Mutational Analysis of a Nanobody Against a Rodentolepis nana VHS Domain

The target was a VHS domain-containing protein from the tapeworm Rodentolepis nana, and the binder was a 120-residue nanobody. All structures and outcomes below came from computational prediction and may not reflect real binding.

Target sequence: MEICDALGETDEGPRDAIRAIRKRLTSSAGKDHISIWYTLILIEACLKNCGRRFQAQVANRDFLHDLIKVLLPKHNPPIQLQTKILYMIKVRFPIFF

Starting nanobody sequence: EVQLVESGGGLVQAGGSLRLSCAASGFTFGIVASTWYRQAPGKEREWVAAIILYGVIDYADSVKGRFTISRDNSKNTVYLQMNSLKPEDTAVYYCNVEEFTDDGWITSYWGQGTQVTVSS

Computed backbone of the complex, before any changes:
């Protein structure tokens, strides 16, 4: 809750948060799936509790592309992680299903 | 009923080309991944090429620059164009398709495989 409150104060907060999240996703894919799991939980918490500006950043095609790359076979993602990612995409971007 | 029909395998000389097809039917939900795997005699099955959501594509290092995966959504078919074939590409090639259901499950389907043999 405190992180979401701080993010909601300026346009720069949500953008910086998404940049950090994207970096975590790309650097951890295939290496540290636990870190990715908690990053996804953070994203969901921010989507539920933060303003429209954070939601707009998650709807960004570049962010979505980075999230999908976690699913690549070379990363050997656990099925639970795959399911969570696919569910998040289906809820936020159903047109791509 | 879900069905995957693989075709396009055969015998070819080294340096030649083959195009594999995987025609999919009977899916009720969205296909989220299509992957080609191969298994040579006495070896474990290995992934070769994948095309997943939003057209994100990747290849195993051993086939990069020689193989191309593609998808024709109007025919619900995934292709693997194999160029500059080498004897080490000899294997049974399998199509794998993943479906993500409305219930939140990932269901994986496999074709029966098509033999590719590359002679010296």
């Amino acid at each position: 809750m405190e992180i979401c409150d701080a993010l909601g104060e300026t346009d720069e907060g949500p953008r910086d948060a998404i940049r950090a999240i994207r970096k975590r996703l790309t650097s951890s894919a295939g290496k540290d799936h636990i870190s990715i799991w908690y990053t996804l939980i953070l994203i969901e918490a921010c989507l539920k509790n933060c303003g429209r500006r954070f939601q707009a950043q998650v709807a960004n095609r570049d962010f979505l592309h980075d999230l999908i790359k976690v699913l690549l076979p070379k990363h050997n993602p656990p099925i639970q992680l795959q399911t969570k990612i696919l569910y998040m995409i289906k809820v936020r971007f159903p047109i791509f299903f | 009923e879900v069905q995957l029909v693989e075709s396009g395998g055969g015998l070819v000389q080294a340096g030649g080309s083959l195009r594999l097809s995987c025609a999919a039917s009977g899916f009720t939900f969205g296909i989220v991944a299509s992957t080609w795997y191969r298994q040579a005699p006495g070896k474990e099955r290995e992934w070769v090429a994948a095309i997943i959501l939003y057209g994100v594509i990747d290849y195993a290092d051993s086939v990069k620059g020689r193989f191309t995966i593609s998808r024709d959504n109007s025919k619900n078919t995934v292709y693997l164009q194999m160029n500059s074939l080498k004897p080490e590409d000899t294997a049974v090639y399998y199509c794998n398709v993943e479906e993500f259901t409305d219930d939140g499950w990932i269901t994986s389907y496999w074709g029966q495989g098509t033999q590719v043999t590359v002679s010296s």

Residues are numbered sequentially along each chain, not by an antibody scheme. The site was largely helical, with hydrophobic residues such as Ile68, Leu86 and Phe96 lying among the basic Lys74 and Lys90. Initially, the nanobody's CDR2 covered the target around Ile68 to Lys74, assisted by framework Trp47. CDR3 lay along the stretch from Ile79 to Lys90, and CDR1 added Val32 against target Leu86. Each mutant was made from the working design, the best obtained up to that point, and compared with it.

1. For Phe100Leu/Thr101Leu, in CDR3, the predicted verdict was an impaired binder. Phe100 had rested against target Thr83, Leu86, Tyr87, Lys90 and Phe97, whereas the smaller leucine missed Thr83 and Tyr87. Leu101 made a backbone hydrogen bond to Lys90, which threonine had only grazed. The lost packing was a plausible cause, although this pair could not separate the mutations.

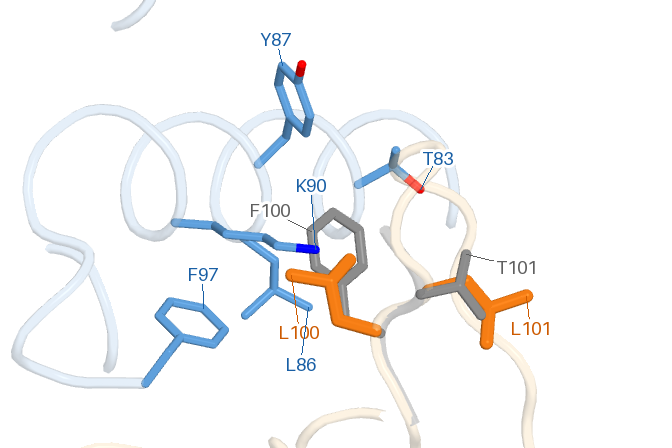
Phe100Leu/Thr101Leu near target Thr83, Leu86, Tyr87, Lys90 and Phe97, with old side chains gray, new ones orange and target residues blue. Only one of the repeated predictions is pictured each time, with dashes for its possible hydrogen bonds; the text goes by what most predictions agree on, which may be fewer bonds.

2. The CDR3 mutant Glu99Arg was predicted to perform like the working design. Neither side chain kept up a contact with the target, which probably explains why reversing the charge mattered so little. Glu99 was retained.

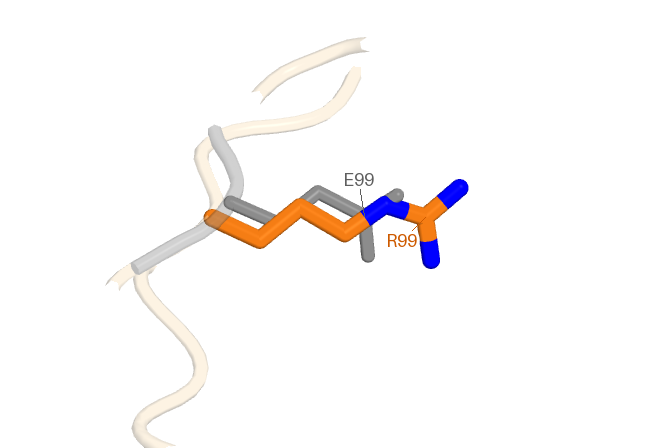
Glu99Arg, with no target residue near enough to be drawn.

3. Glu98Lys, also in CDR3, was computed to be better and became the working design. Glutamate and lysine alike only brushed target Gln82, so the contacts did not explain the gain.

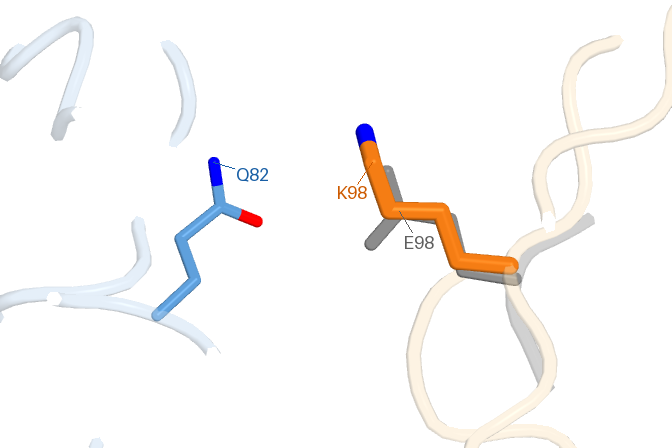
Glu98Lys beside target Gln82.

4. Tyr54Phe/Gly104Asn gave an improved binder in the prediction, and both mutations were carried forward. In CDR2, Tyr54 had met target Arg61, His65, Ile68 and Phe96. Without the hydroxyl, the ring exchanged Arg61 and His65 for Leu64, a more hydrophobic setting. In CDR3, Gly104 had scarcely reached target Thr83, but asparagine lay against Tyr87 and hydrogen-bonded to Lys90. That lysine also gained a bond to the binder's Thr101 backbone, while losing its salt bridge with Asp102. Either mutation, or both, could have supplied the benefit.

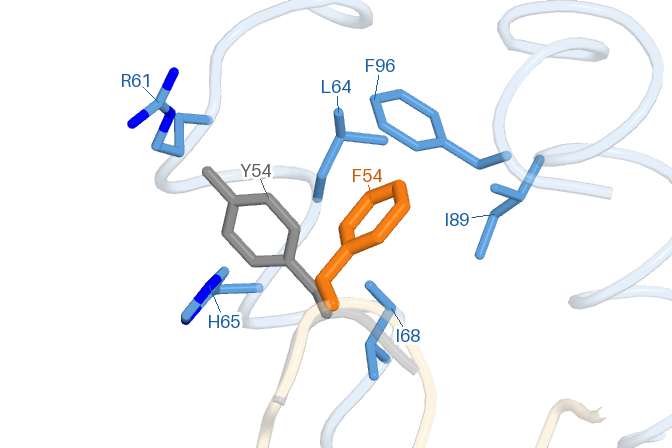
Tyr54Phe among target Arg61, Leu64, His65, Ile68, Ile89 and Phe96.

5. Phe54Leu was expected to match the working design and was not adopted. Leucine preserved the contacts with target Leu64, Ile68 and Phe96 and added His65. This patch appeared to accept a sizeable hydrophobic side chain whether or not it was aromatic.

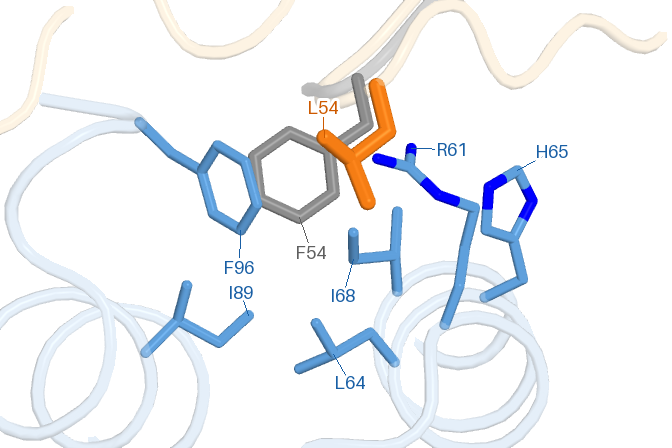
Phe54Leu with target Leu64, His65, Ile68 and Phe96.

6. Trp105Thr, in CDR3, came out about level with the working design in the model. Neither residue engaged the target consistently, so the large indole ring seemed to contribute little to the interface. Trp105 stayed.

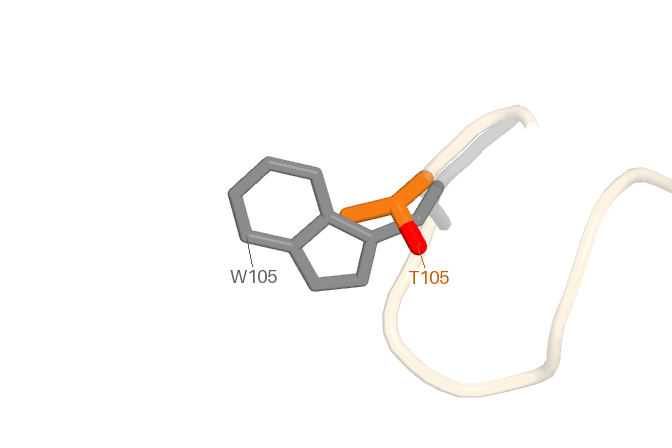
Trp105Thr, with no target residue within drawing range.

7. For Val56Gln/Phe100Trp, the predicted verdict was a severely impaired binder. Val56 in CDR2 had touched target Ile68, and Phe100 had occupied the surface around Leu86 and Tyr87. The mutant could not be placed reliably on the target, so its contacts were unknown. A polar amide at one hydrophobic contact and a larger ring at another were both possible causes.

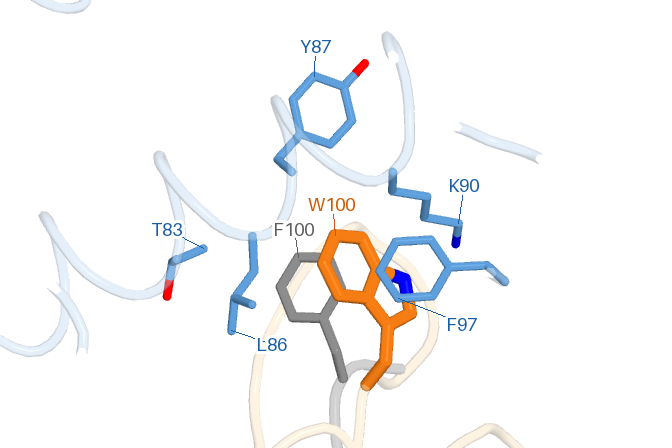
Phe100Trp with target Thr83, Leu86, Tyr87, Lys90 and Phe97.

8. The CDR3 mutant Asp102Tyr was predicted to do about as well as the working design and was set aside. Aspartate by now made only marginal contact with target Lys90, while tyrosine hydrogen-bonded to it through the backbone. Such a bond needs no particular side chain, and here it brought no evident advantage.

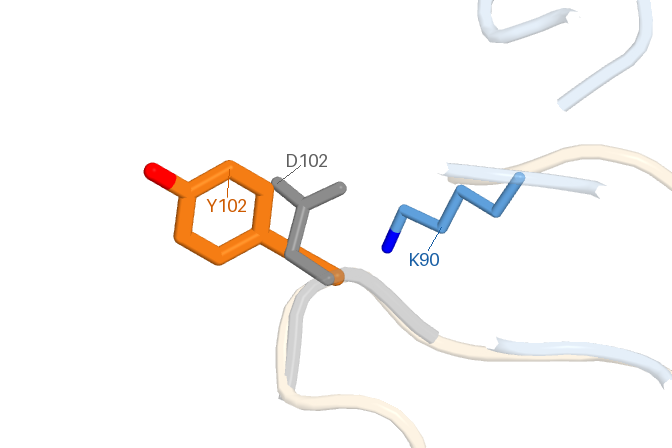
Asp102Tyr beside target Lys90.

9. Phe100Ile/Asn104Gly was computed to be worse than the working design. Isoleucine kept target Leu86, Tyr87 and Phe97 but lost Thr83 and Lys90. Glycine gave up the asparagine's hydrogen bond to Lys90 and only skimmed Tyr87. The Thr101 backbone bond and a contact between binder Leu53 and target Ile89 also disappeared. The Asp102 salt bridge returned and Val56 reached target Leu72, but these gains apparently did not offset the combined losses.

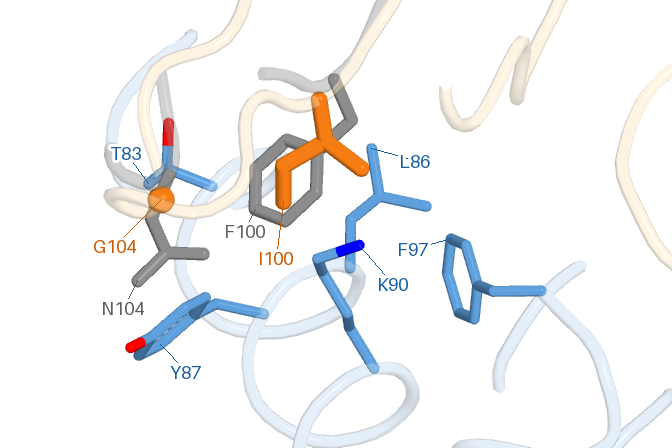
Phe100Ile/Asn104Gly with target Thr83, Leu86, Tyr87, Lys90 and Phe97.

10. Gly30Trp/Ala50Met yielded a greatly impaired binder in the prediction. Gly30 in CDR1 had been at the fringe of target Phe97, and Ala50 in CDR2 had sat against Pro73. No dependable bound arrangement emerged for the mutant. Both mutations replaced very small residues with bulky ones, which suggested crowding, though neither could be blamed individually.

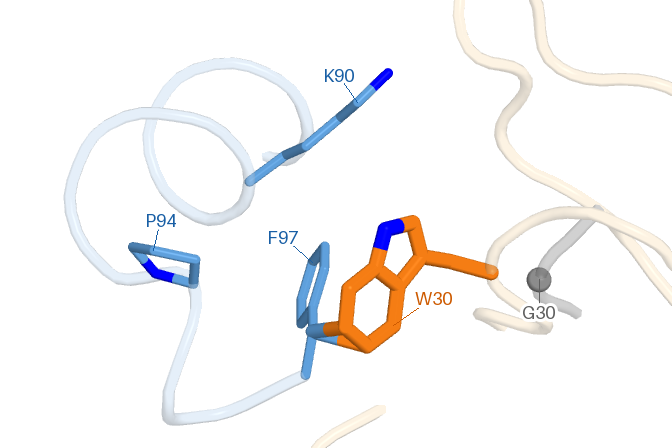
Gly30Trp near target Lys90, Pro94 and Phe97.

11. Phe100Leu, this time alone, was predicted to underperform the working design. As in the first mutant, leucine held target Leu86, Lys90 and Phe97 but lost Thr83 and Tyr87. The cost could now be assigned to position 100, where hydrophobicity was evidently insufficient. The broad, flat phenyl ring probably spanned the surface better.

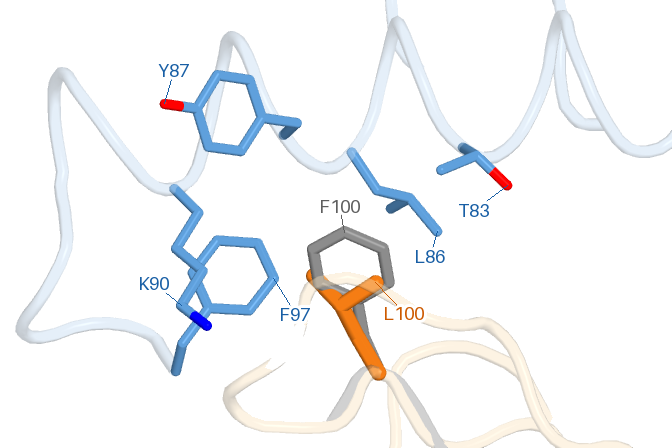
Phe100Leu with target Thr83, Leu86, Tyr87, Lys90 and Phe97.

12. Ile52Trp/Val56Ala, both in CDR2, was computed to be far worse than the working design. Ile52 had nestled against target Ile68, Leu71 and Leu72, with Val56 also on Ile68. The model found no convincing placement for the mutant. Tryptophan may have overfilled this patch, alanine may have left it poorly covered, or both.

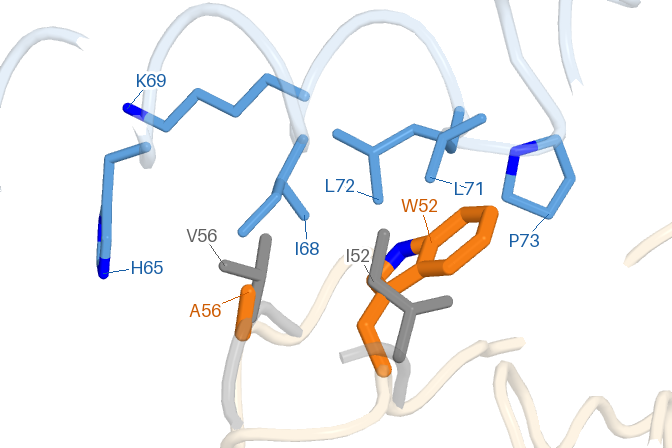
Ile52Trp/Val56Ala laid onto the earlier design's pose, near target His65, Ile68, Lys69, Leu71, Leu72 and Pro73.

13. For Phe54Leu/Asp102Gln, the predicted verdict was a roughly equivalent binder, and neither mutation was kept. Leucine again reproduced the ring's contacts with target Leu64, Ile68 and Phe96. Gln102, like tyrosine before it, replaced the aspartate's faint contact with a backbone hydrogen bond to Lys90. The result agreed with the tolerance already seen at each position.

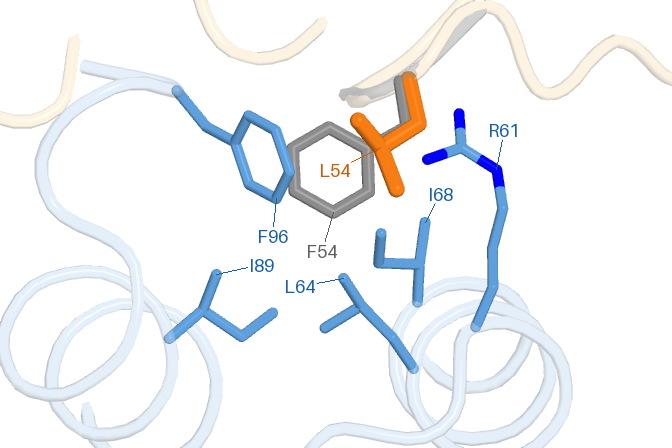
Phe54Leu with target Arg61, Leu64, Ile68, Ile89 and Phe96.

14. Ile52Leu was predicted to outperform the working design and replaced it. Both isomers contacted target Ile68, Leu71 and Leu72, and the differences lay in neighboring binder residues. Phe54 gained a backbone hydrogen bond to target His65 and Val56 reached Lys69, while Leu53 lost Ile89. Moving the side chain's branch one carbon farther from the backbone may have let CDR2 settle more favorably.

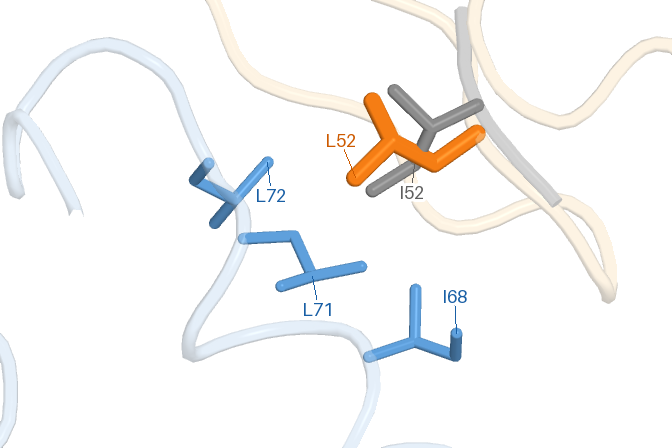
Ile52Leu against target Ile68, Leu71 and Leu72.

15. Phe100Trp, taken singly, was worse than the working design in the model. Despite its size, tryptophan retained only target Leu86, Lys90 and Phe97, losing Thr83 and Tyr87. Binder Ile106 picked up Thr83, but Val32 lost Phe97. Since larger and smaller residues had both fallen short, the shape of phenylalanine seemed to matter. The decline was milder than with Val56Gln/Phe100Trp, hinting that glutamine had added to that loss, although the working design had since changed.

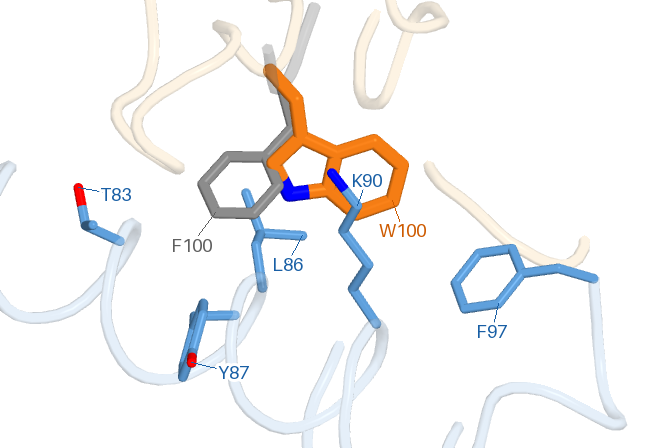
Phe100Trp among target Thr83, Leu86, Tyr87, Lys90 and Phe97.

16. Ile106Ser, in CDR3, produced a severely impaired binder by prediction. Isoleucine had lain against target Ile79, Gln82 and Leu86, whereas the small, polar serine made no lasting contact. Elsewhere, binder Val32 lost Phe97, Phe54 lost Ile89 and Phe100 lost Thr83, and the return of the Asp102 salt bridge did not compensate. Ile106 thus appeared to be a hydrophobic anchor that helped seat the other loops as well as its own.

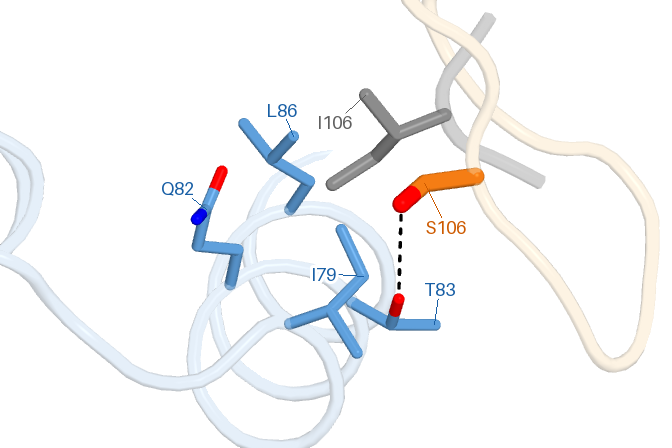
Ile106Ser with target Ile79, Gln82, Thr83 and Leu86.

17. Val56Ile was expected to perform much like the working design, so valine remained. Isoleucine kept target His65, Ile68 and Lys69 but not Leu72, and the Phe54 backbone bond to His65 was lost. The extra carbon seemed to be tolerated, and that hydrogen bond was therefore unlikely to be the whole explanation for the Ile52Leu gain.

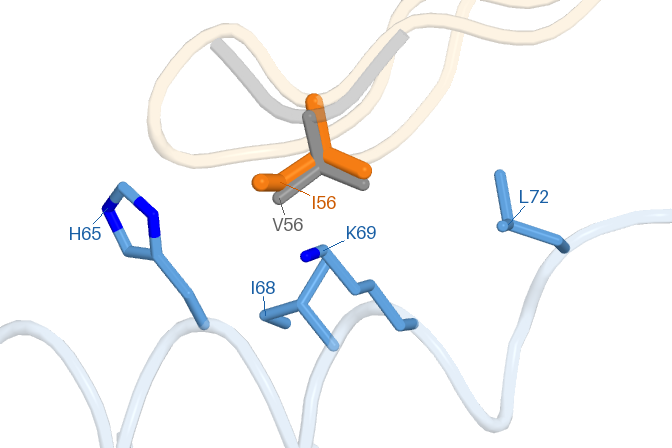
Val56Ile with target His65, Ile68, Lys69 and Leu72.

18. Asp58Asn, in CDR2, was computed to be far worse than the working design. Aspartate had contacted target Leu72 and formed a salt bridge with Lys74, but the mutant had no trustworthy bound position. Because asparagine is nearly the same size and carries no charge, loss of the salt bridge was the likeliest cause.

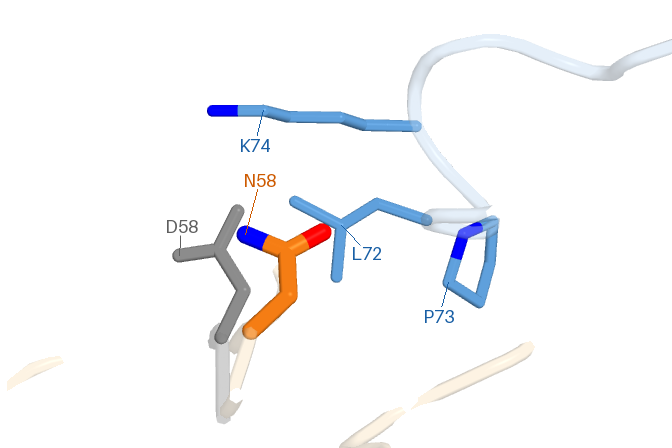
Asp58Asn near target Leu72, Pro73 and Lys74.

The best design overall was Ile52Leu/Tyr54Phe/Glu98Lys/Gly104Asn. It was predicted to be far better than the starting nanobody, and its interface was modelled with confidence.

Final nanobody sequence: EVQLVESGGGLVQAGGSLRLSCAASGFTFGIVASTWYRQAPGKEREWVAAILLFGVIDYADSVKGRFTISRDNSKNTVYLQMNSLKPEDTAVYYCNVKEFTDDNWITSYWGQGTQVTVSS

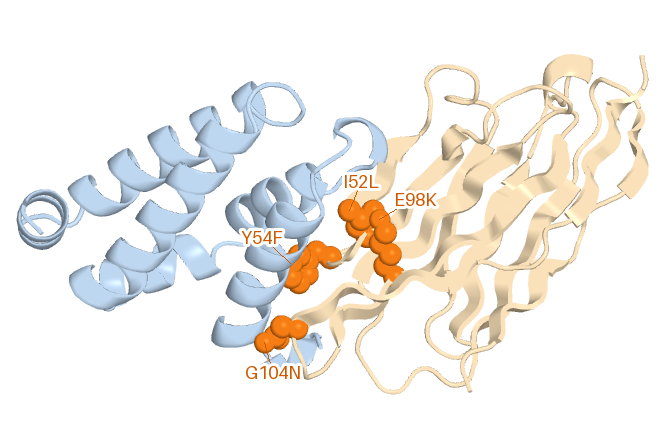
The whole final complex, with the target pale blue, the binder pale orange and side chains that differ from the start as orange spheres.

For this target, the predictions favored closely fitted hydrophobic side chains flanked by polar partners for its lysines. In CDR3, they favored Phe100 across target Thr83, Leu86, Tyr87, Lys90 and Phe97, and Ile106 against Ile79, Gln82 and Leu86. In CDR2, they favored leucine at 52 against target Ile68, Leu71 and Leu72, phenylalanine or leucine at 54 near Leu64 and Phe96, valine or isoleucine at 56, and a negatively charged Asp58 opposite Lys74. Asn104 offered a hydrogen bond to target Lys90, although its benefit was never isolated, and Lys98 helped for reasons the contacts did not reveal. Binder positions 99, 102 and 105 tolerated the substitutions tried.

The predictions argued against neutralizing Asp58, making position 106 small and polar, or replacing Phe100 with a smaller or larger hydrophobic residue. On the weaker evidence of paired mutations, they also discouraged added bulk at positions 30, 50 and 52, and a polar or very small side chain at 56.